# Side-chain swaps in a minibinder against DASH complex subunit HSK3

The binder covered a long, mostly helical surface of HSK3, a DASH complex subunit from the yeast family Saccharomycetaceae. Leucines, methionines and tyrosines lined this surface, interspersed with polar and charged side chains. All structures and binding outcomes described here were computed by a model, and none was measured in a laboratory.

Target sequence: MNANKQRQYNQLAHELRELQTNLQETTKQLDIMSKQCNENLVGQLGKVHGSWLIGSYIYYMEQMLGKTQ

Starting binder sequence: DDDDDDDDDDDDELQKALKKIRSANDSAIVVLNEIARYVRKHASKENAKKVEKAIKKAKKSIKASAKSVDKIEKLAKGSDLDIIPEVVAEVFN

A model of the two together, with the target as the first chain:
């Protein structure tokens, strides 16, 4: 039994969930700005950064799951 | 003689993703500040207020994600890497 490994597990799980939540919130707010401003530059920002943020996180999670089986 | 990069694929993928997220967060902050300046000068008072509210919330979530990225980076470097796949499976599912 390794209490230190359980602590590391819980801390890492918490931070991964927090990161996922905050990336989703950022993407949501960029989408809101795109719809409110109706400006080309703001719309391009929302699409590029939102997709890139979420895509990078999902790609990482899928790579790690594939490596485990 | 090979470099150490070949021996640690799981940490390498994690660190690559964190670097990309950090870079995107930094770029977003710069652009969000420019958008705030633009809407203060050019948008109606009502529209500027709505956009600035969304900017404030976006900045808050970006700063929170930057803290999480830093913590995850330190945790991954300080922990047994064998727990990382199990944690990812739990969080993602």

The 93-residue binder had three helices. The first lay mainly against the later part of the target, the second ran along target residues Gln11 to Cys37, and the third touched both ends. Each trial swapped binder residues in the reference, meaning the best design up to that point.

## Trial 1: leucine 75 to methionine, valine 87 to tyrosine

With Met75 and Tyr87, the design was far less likely to bind, by the model. In the reference, Leu75 in helix 2 rested on target Gln11 and Leu12, and Val87 in helix 3 on target Tyr9, Leu12 and Ala13. The bulky tyrosine may have crowded this patch, but the variant had no reliable placement to inspect. Neither swap was kept.

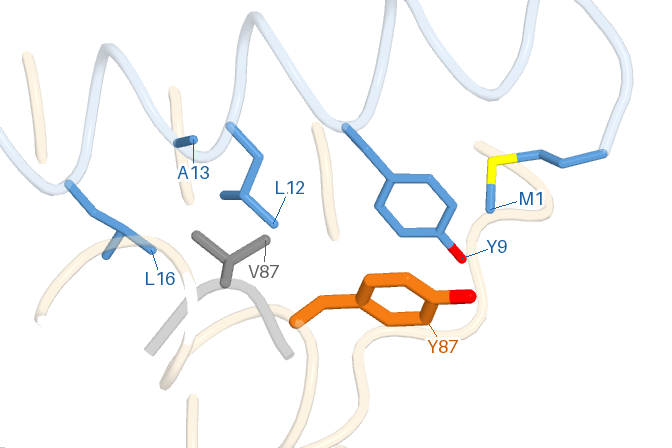
Valine 87 to tyrosine beside target Tyr9, Leu12, Ala13 and Leu16, with the old side chain gray, the new one orange and target residues blue. The close-ups each come from a single predicted structure, whose polar contacts are dashed; the text follows the consensus of the predictions, so the two can differ.

## Trial 2: glutamate 90 to aspartate, valine 91 to glycine

Introducing Asp90 and Gly91 into helix 3 gave a poorer predicted binder, which was dropped. Glu90 had hydrogen-bonded to target Tyr9 and formed a salt bridge with target Arg17, while Val91 covered target Ala13, Leu16, Arg17 and Met61. Aspartate has less reach, and glycine has no side chain and destabilizes helices. Either could have mattered, since the new arrangement was uncertain.

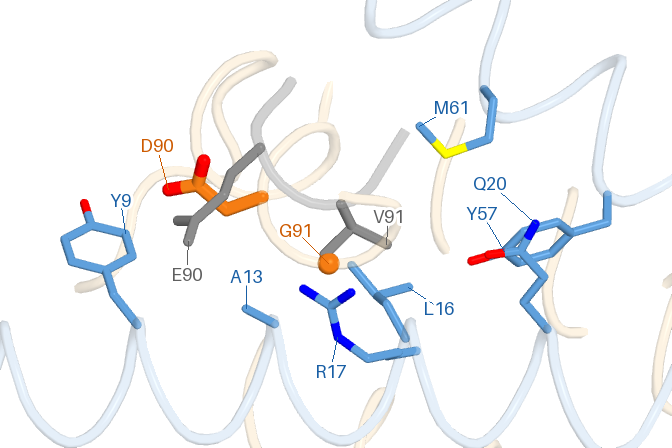
Glutamate 90 to aspartate and valine 91 to glycine, with target Tyr9, Ala13, Leu16, Arg17 and Met61.

## Trial 3: alanine 17 to arginine

Arg17 in binder helix 1 was predicted to strengthen binding, and this design became the reference. The alanine had touched target Tyr60, whereas the longer arginine lay against target Met64 and hydrogen-bonded to its backbone. The binder also shifted: its Ala24 moved from target Trp52 and Leu53 to Tyr60, its Ile21 reached target Met64, and its Asn25 gained a hydrogen bond to target Tyr57. The benefit may have come from this reseating as much as from the arginine's own contacts.

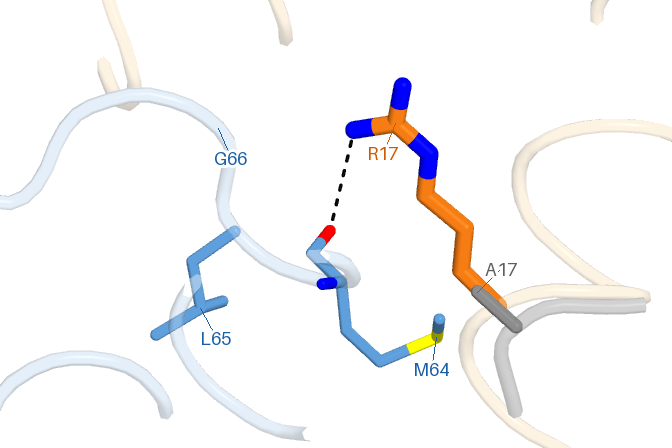
Alanine 17 to arginine near target Met64, Leu65 and Gly66, with the old binder superimposed on the new pose.

## Trial 4: alanine 54 to proline, serine 79 to alanine

The variant with Pro54 and Ala79 was predicted to bind more tightly and replaced the reference. In helix 2, Ala54 had touched only target Met33, while proline also met target Gln29 and Ile32. Proline usually strains a helix, but its nonpolar ring may have compensated by covering more surface. Residue 79 stayed peripheral, grazing target Gln8 and now Leu12. Elsewhere, binder Ala28 settled onto target Tyr57.

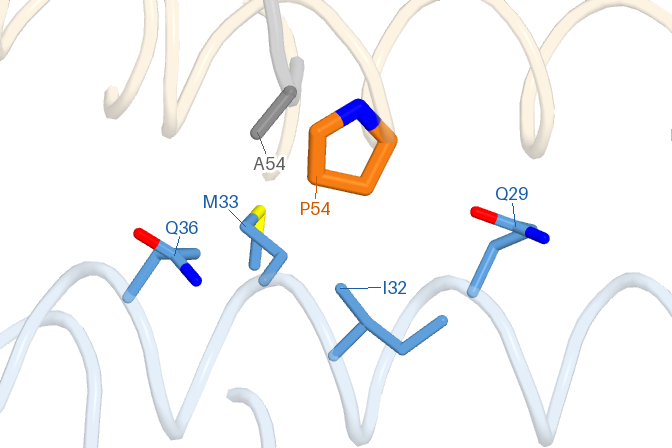
Alanine 54 to proline, with target Gln29, Ile32, Met33 and Gln36.

## Trial 5: tyrosine 38 to phenylalanine, valine 51 to isoleucine, serine 68 to histidine

Together, Phe38, Ile51 and His68 made a better predicted binder, and all were carried forward. In helix 1, Phe38 exchanged the tyrosine's contact with target Leu45 for Leu41, Gln44, Lys47 and Val48. In helix 2, the larger Ile51 kept target Gln36 and Cys37 and added the hydrophobic Met33 and Leu41. His68 retained the serine's contact with target Leu19, reached Glu18 and hydrogen-bonded to Glu15. Each swap broadened coverage, so none could be credited alone.

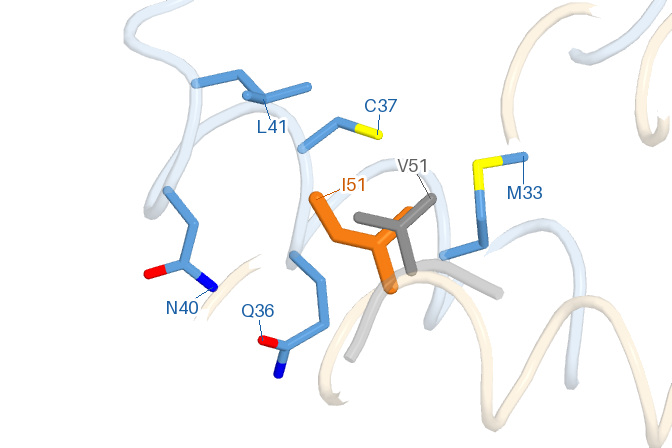
Valine 51 to isoleucine among target Met33, Gln36, Cys37, Asn40 and Leu41.

## Trial 6: serine 23 to alanine, phenylalanine 92 to valine

Ala23 with Val92 was predicted to weaken binding, so the reference stood. Position 23 in helix 1 made no lasting target contact in either form. Phe92, in the binder's tail, had spanned target Leu16, Gln20 and Leu65, but valine reached only Leu65. Loss of the broad aromatic ring was the likelier cause.

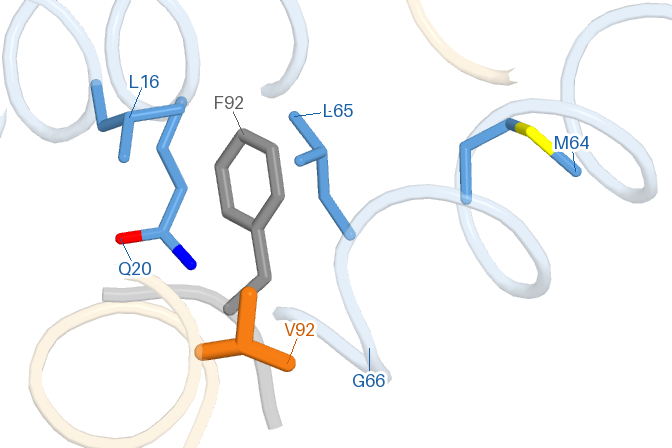
Phenylalanine 92 to valine, with target Leu16, Gln20, Met64 and Leu65.

## Trial 7: isoleucine 35 to methionine, phenylalanine 92 to glutamine

The design carrying Met35 and Gln92 was less likely to bind, by the model, and was set aside. In helix 1, Met35 kept target Met33 but traded the isoleucine's hydrophobic partners, Leu45 and Val48, for His49. Polar Gln92 left target Leu16 and Gln20, touching only Leu65 and Gly66. Binder Ala24 and Ala28 also lost target Tyr57, suggesting looser packing overall.

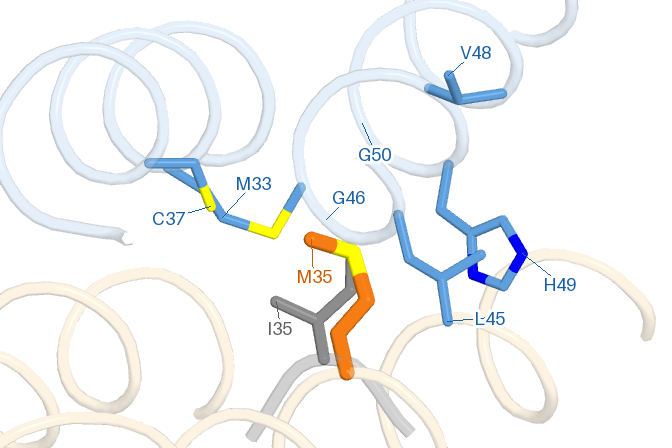
Isoleucine 35 to methionine, with target Met33, Leu45, Val48 and His49.

## Trial 8: valine 87 to aspartate, glutamate 90 to isoleucine

Placing Asp87 and Ile90 in helix 3 was predicted to strengthen binding, making this the new reference. Val87 had sat against target Tyr9, Leu12, Ala13 and Leu16, whereas aspartate only grazed Tyr9 and Leu16. Ile90 gave up the glutamate's bonds to target Tyr9 and Arg17, but packed against Ala13, Leu16 and Arg17 and hydrogen-bonded through its backbone to Gln20. Binder Leu81 meanwhile reached target Gln8 and Tyr9. Hydrophobic coverage appeared to pass from position 87 to its neighbors, although neither swap was tested alone.

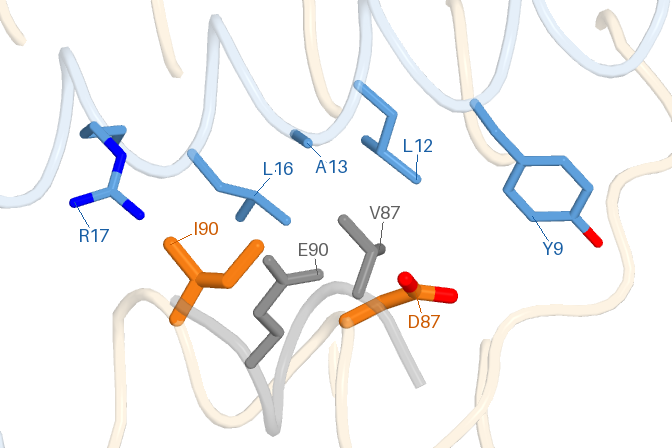
Valine 87 to aspartate and glutamate 90 to isoleucine, with target Tyr9, Leu12, Ala13, Leu16 and Arg17.

## Trial 9: asparagine 25 to valine

Val25 alone produced a much poorer predicted binder and was rejected. The asparagine in helix 1 had hydrogen-bonded to target Tyr57, which a valine side chain cannot do, and the replacement merely brushed target Leu23. The binder shifted, pulling its Ala24 off target Tyr57 and its Val31 off target Gly50 and Ile54. The hydrogen bond probably helped hold helix 1 in register.

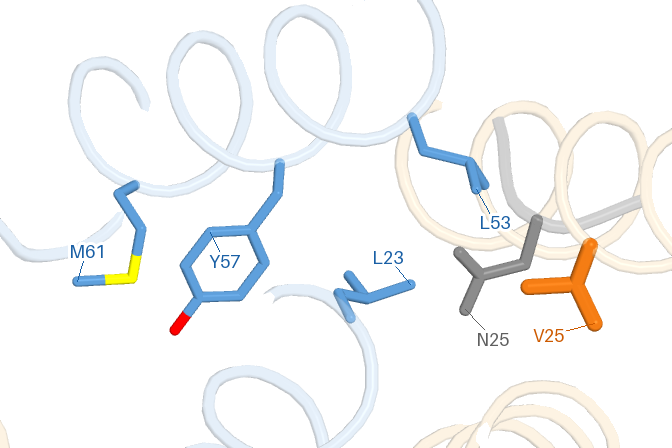
Asparagine 25 to valine, with target Leu23, Leu53, Tyr57 and Met61.

## Trial 10: lysine 71 to tyrosine, aspartate 82 to glutamine

With Tyr71 and Gln82, the binder was predicted to bind more weakly, and neither was retained. The tyrosine in helix 2 still touched target Glu15 but lacked the charge for the lysine's salt bridge. In the following loop, Asp82 had made a backbone hydrogen bond to target Tyr9, while glutamine made no stable contact. Either polar loss could have contributed.

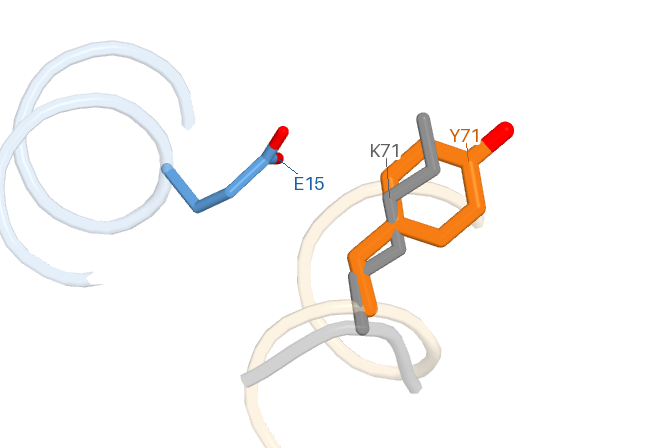
Lysine 71 to tyrosine beside target Glu15.

## Trial 11: phenylalanine 38 to tryptophan, isoleucine 72 to leucine

Trp38 and Leu72 were predicted to weaken binding greatly and were discarded. The larger ring at 38 kept target Val48 but moved from Gln44 and Lys47 to Leu41 and Gly43. In helix 2, Leu72 held target Glu15, Leu16 and Leu19 but lost Leu12. Binder Ile35 also left target Ile54. Both swaps preserved hydrophobic character, so shape may have been the problem.

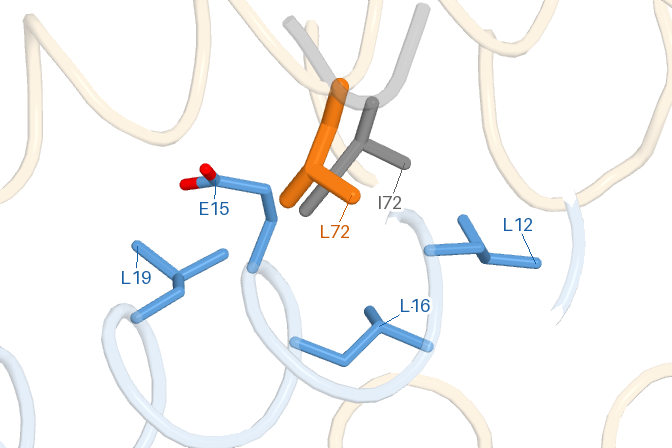
Isoleucine 72 to leucine, with target Leu12, Glu15, Leu16 and Leu19.

## Trial 12: valine 31 to leucine, valine 39 to phenylalanine

By the model, Leu31 and Phe39 left the design much less likely to bind, and the reference was unchanged. Val31 had nestled against target Gly50, Leu53 and Ile54, while Val39 only skimmed target Leu41. Enlarging these helix 1 residues may have wedged the chains apart, but the model could not place the variant with confidence.

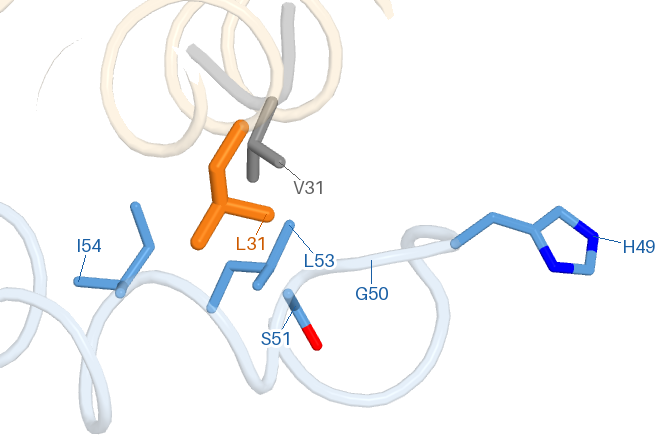
Valine 31 to leucine near target Gly50, Leu53 and Ile54, with the variant superimposed on the earlier design's pose.

## Trial 13: leucine 75 to methionine, phenylalanine 92 to histidine

Combining Met75 with His92 yielded a far poorer predicted binder, which was not kept. Met75 preserved the leucine's contacts with target Gln11 and Leu12 and added Glu15. Phe92 had by now rested on target Met64, whereas the more polar histidine only grazed target Gln20. Binder Leu81 and Asp82 both lost target Tyr9. The contacts pointed toward position 92, although methionine had also featured in the unfavorable first trial.

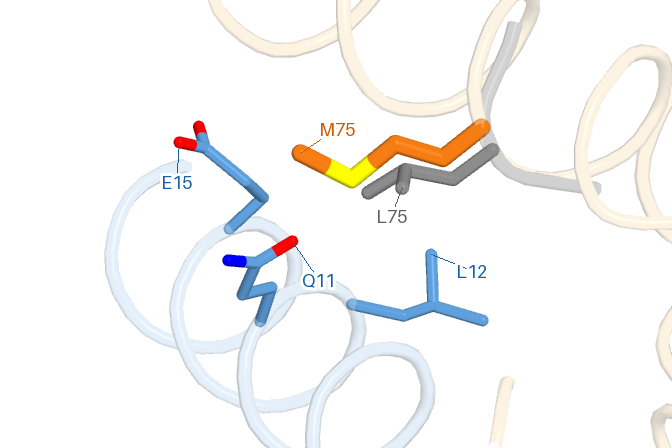
Leucine 75 to methionine, with target Gln11, Leu12 and Glu15.

## Trial 14: histidine 68 to phenylalanine, lysine 71 to tyrosine

The Phe68 and Tyr71 variant was predicted to bind far more weakly and was abandoned. His68 had hydrogen-bonded to target Glu15, and Lys71 had formed a salt bridge with it. No dependable complex emerged, but replacing both with uncharged aromatic rings plausibly left that carboxylate without good partners.

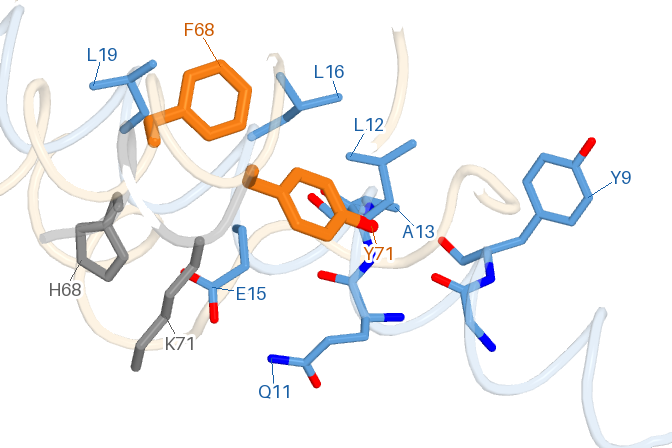
Histidine 68 to phenylalanine and lysine 71 to tyrosine near target Leu12, Glu15 and Leu19, with the variant superimposed on the earlier design's pose.

## Trial 15: leucine 14 to phenylalanine, leucine 75 to phenylalanine

Phenylalanines at 14 and 75 made the design far less likely to bind, by the model, and were dropped. In helix 1, Phe14 packed against target Leu16, which the leucine had only brushed. Phe75 kept target Leu12 but lost Gln11, and binder Ile35 lost target Val48 and Ile54. These modest changes did not fully explain so large a decline.

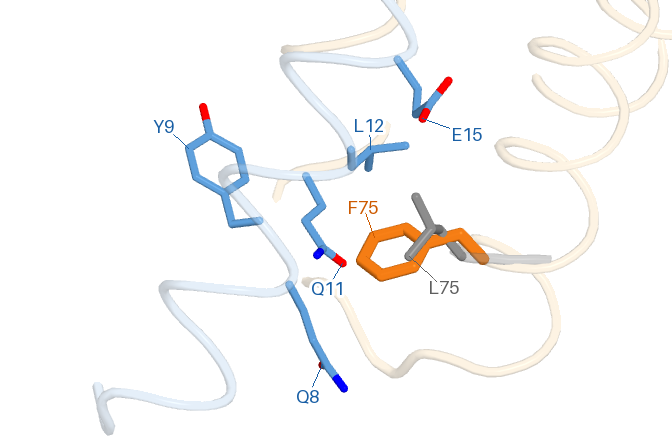
Leucine 75 to phenylalanine, with target Gln8, Gln11, Leu12 and Glu15.

## Trial 16: asparagine 25 to lysine, asparagine 47 to glutamine, histidine 68 to methionine

Lys25, Gln47 and Met68 together were predicted to weaken binding severely, so the reference remained. Each replaced a hydrogen-bonding residue: Asn25 had bonded to target Tyr57, Asn47 in helix 2 to the backbone of target Asn40, and His68 to target Glu15. Such bonds depend on reach and chemistry, but without a trustworthy structure the cause could not be assigned.

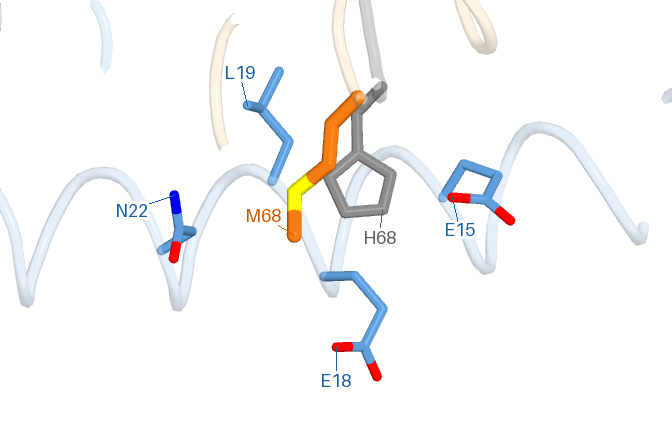
Histidine 68 to methionine, with target Glu15, Glu18, Leu19 and Asn22.

## Trial 17: alanine 28 to serine, proline 54 to aspartate

A much poorer predicted binder resulted from Ser28 and Asp54, and neither was adopted. Ala28 had lain against target Tyr57, and Pro54 against target Gln29, Ile32 and Met33. A hydroxyl and a charge are costly to bury on largely nonpolar surfaces, which may explain why the model found no convincing placement.

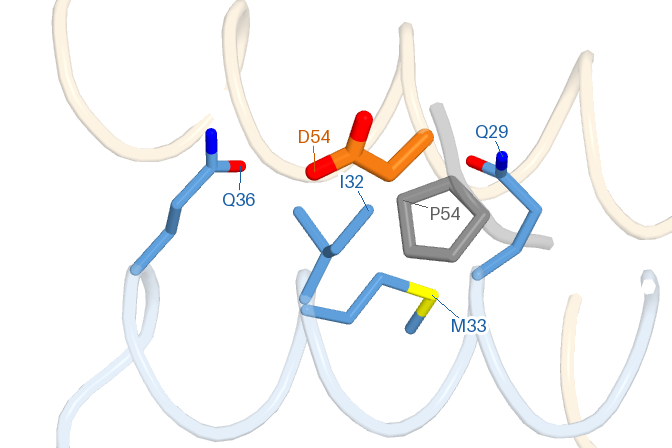
Proline 54 to aspartate, with target Gln29, Ile32, Met33 and Gln36.

## Trial 18: asparagine 25 to isoleucine, lysine 50 to asparagine

With Ile25 and Asn50, the design was predicted to bind much more weakly and was rejected. Lys50 in helix 2 had only skimmed target Gln36 and Asn40. The variant's position was uncertain, but isoleucine, like valine earlier, could not supply the hydrogen bond to target Tyr57, making it the stronger suspect.

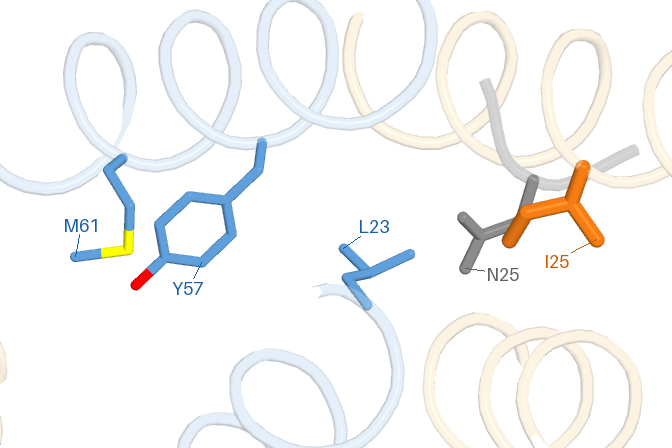
Asparagine 25 to isoleucine, with target Leu23, Tyr57 and Met61.

## Trial 19: alanine 28 to glycine

Gly28 alone was predicted to weaken binding sharply and was not kept. Removing the alanine's methyl group ended its contact with target Tyr57. Binder Arg17 regained target Met64, but binder Val31 lost target Ile54, and binder Ile35 lost target Leu45 and Val48. Lost packing and a more flexible helix 1 probably both contributed.

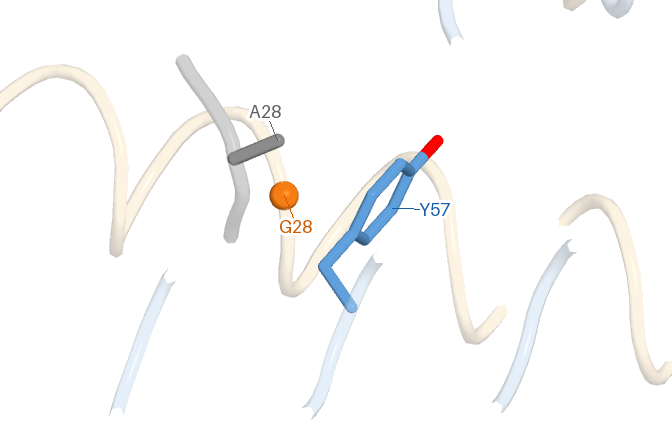
Alanine 28 to glycine beside target Tyr57.

## The final design

The best design came from trial 8 and carried Arg17, Phe38, Ile51, Pro54, His68, Ala79, Asp87 and Ile90. It was a far better predicted binder than the start, with a confidently modelled interface.

Final binder sequence: DDDDDDDDDDDDELQKRLKKIRSANDSAIVVLNEIARFVRKHASKENAKKIEKPIKKAKKSIKASAKHVDKIEKLAKGADLDIIPEDVAIVFN

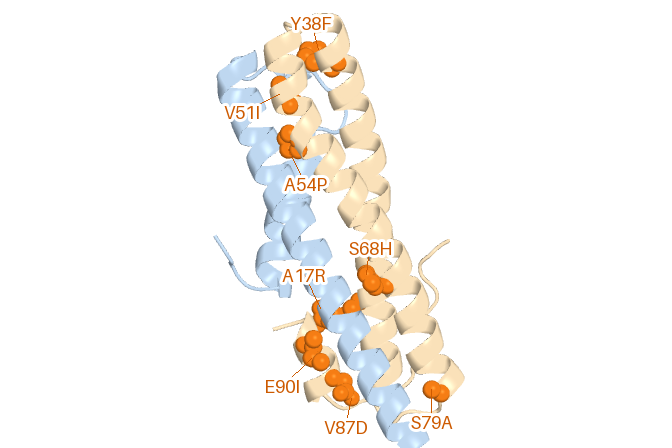
The whole final complex, with the target pale blue, the binder pale orange and side chains that differ from the start as orange spheres.

## What the predictions favored against HSK3

The clearest preferences centered on target Tyr57, where single swaps supported a hydrogen-bonding asparagine at binder position 25 and a small, nonpolar alanine at 28. Arginine at 17 also helped alone, perhaps by reseating helix 1, since it was not among the main final contacts.

Other preferences were inferred from combined swaps. The predictions favored closely fitted hydrophobic binder residues: Val31, Ile35 and Phe38 along target Gln44 to Ile54, Ile51 and Pro54 around target Met33, and Ile72, Leu75 and Ile90 over target Leu12 to Leu19. Phe92 appeared to need its large nonpolar ring. Target Glu15 was best matched by a hydrogen-bond donor at binder position 68 and a positive charge at 71.

The predictions argued against removing those polar partners, placing polar groups at binder positions 28 or 54, introducing glycine into contacting helices, and adding bulk at 31, 38, 75 or 87.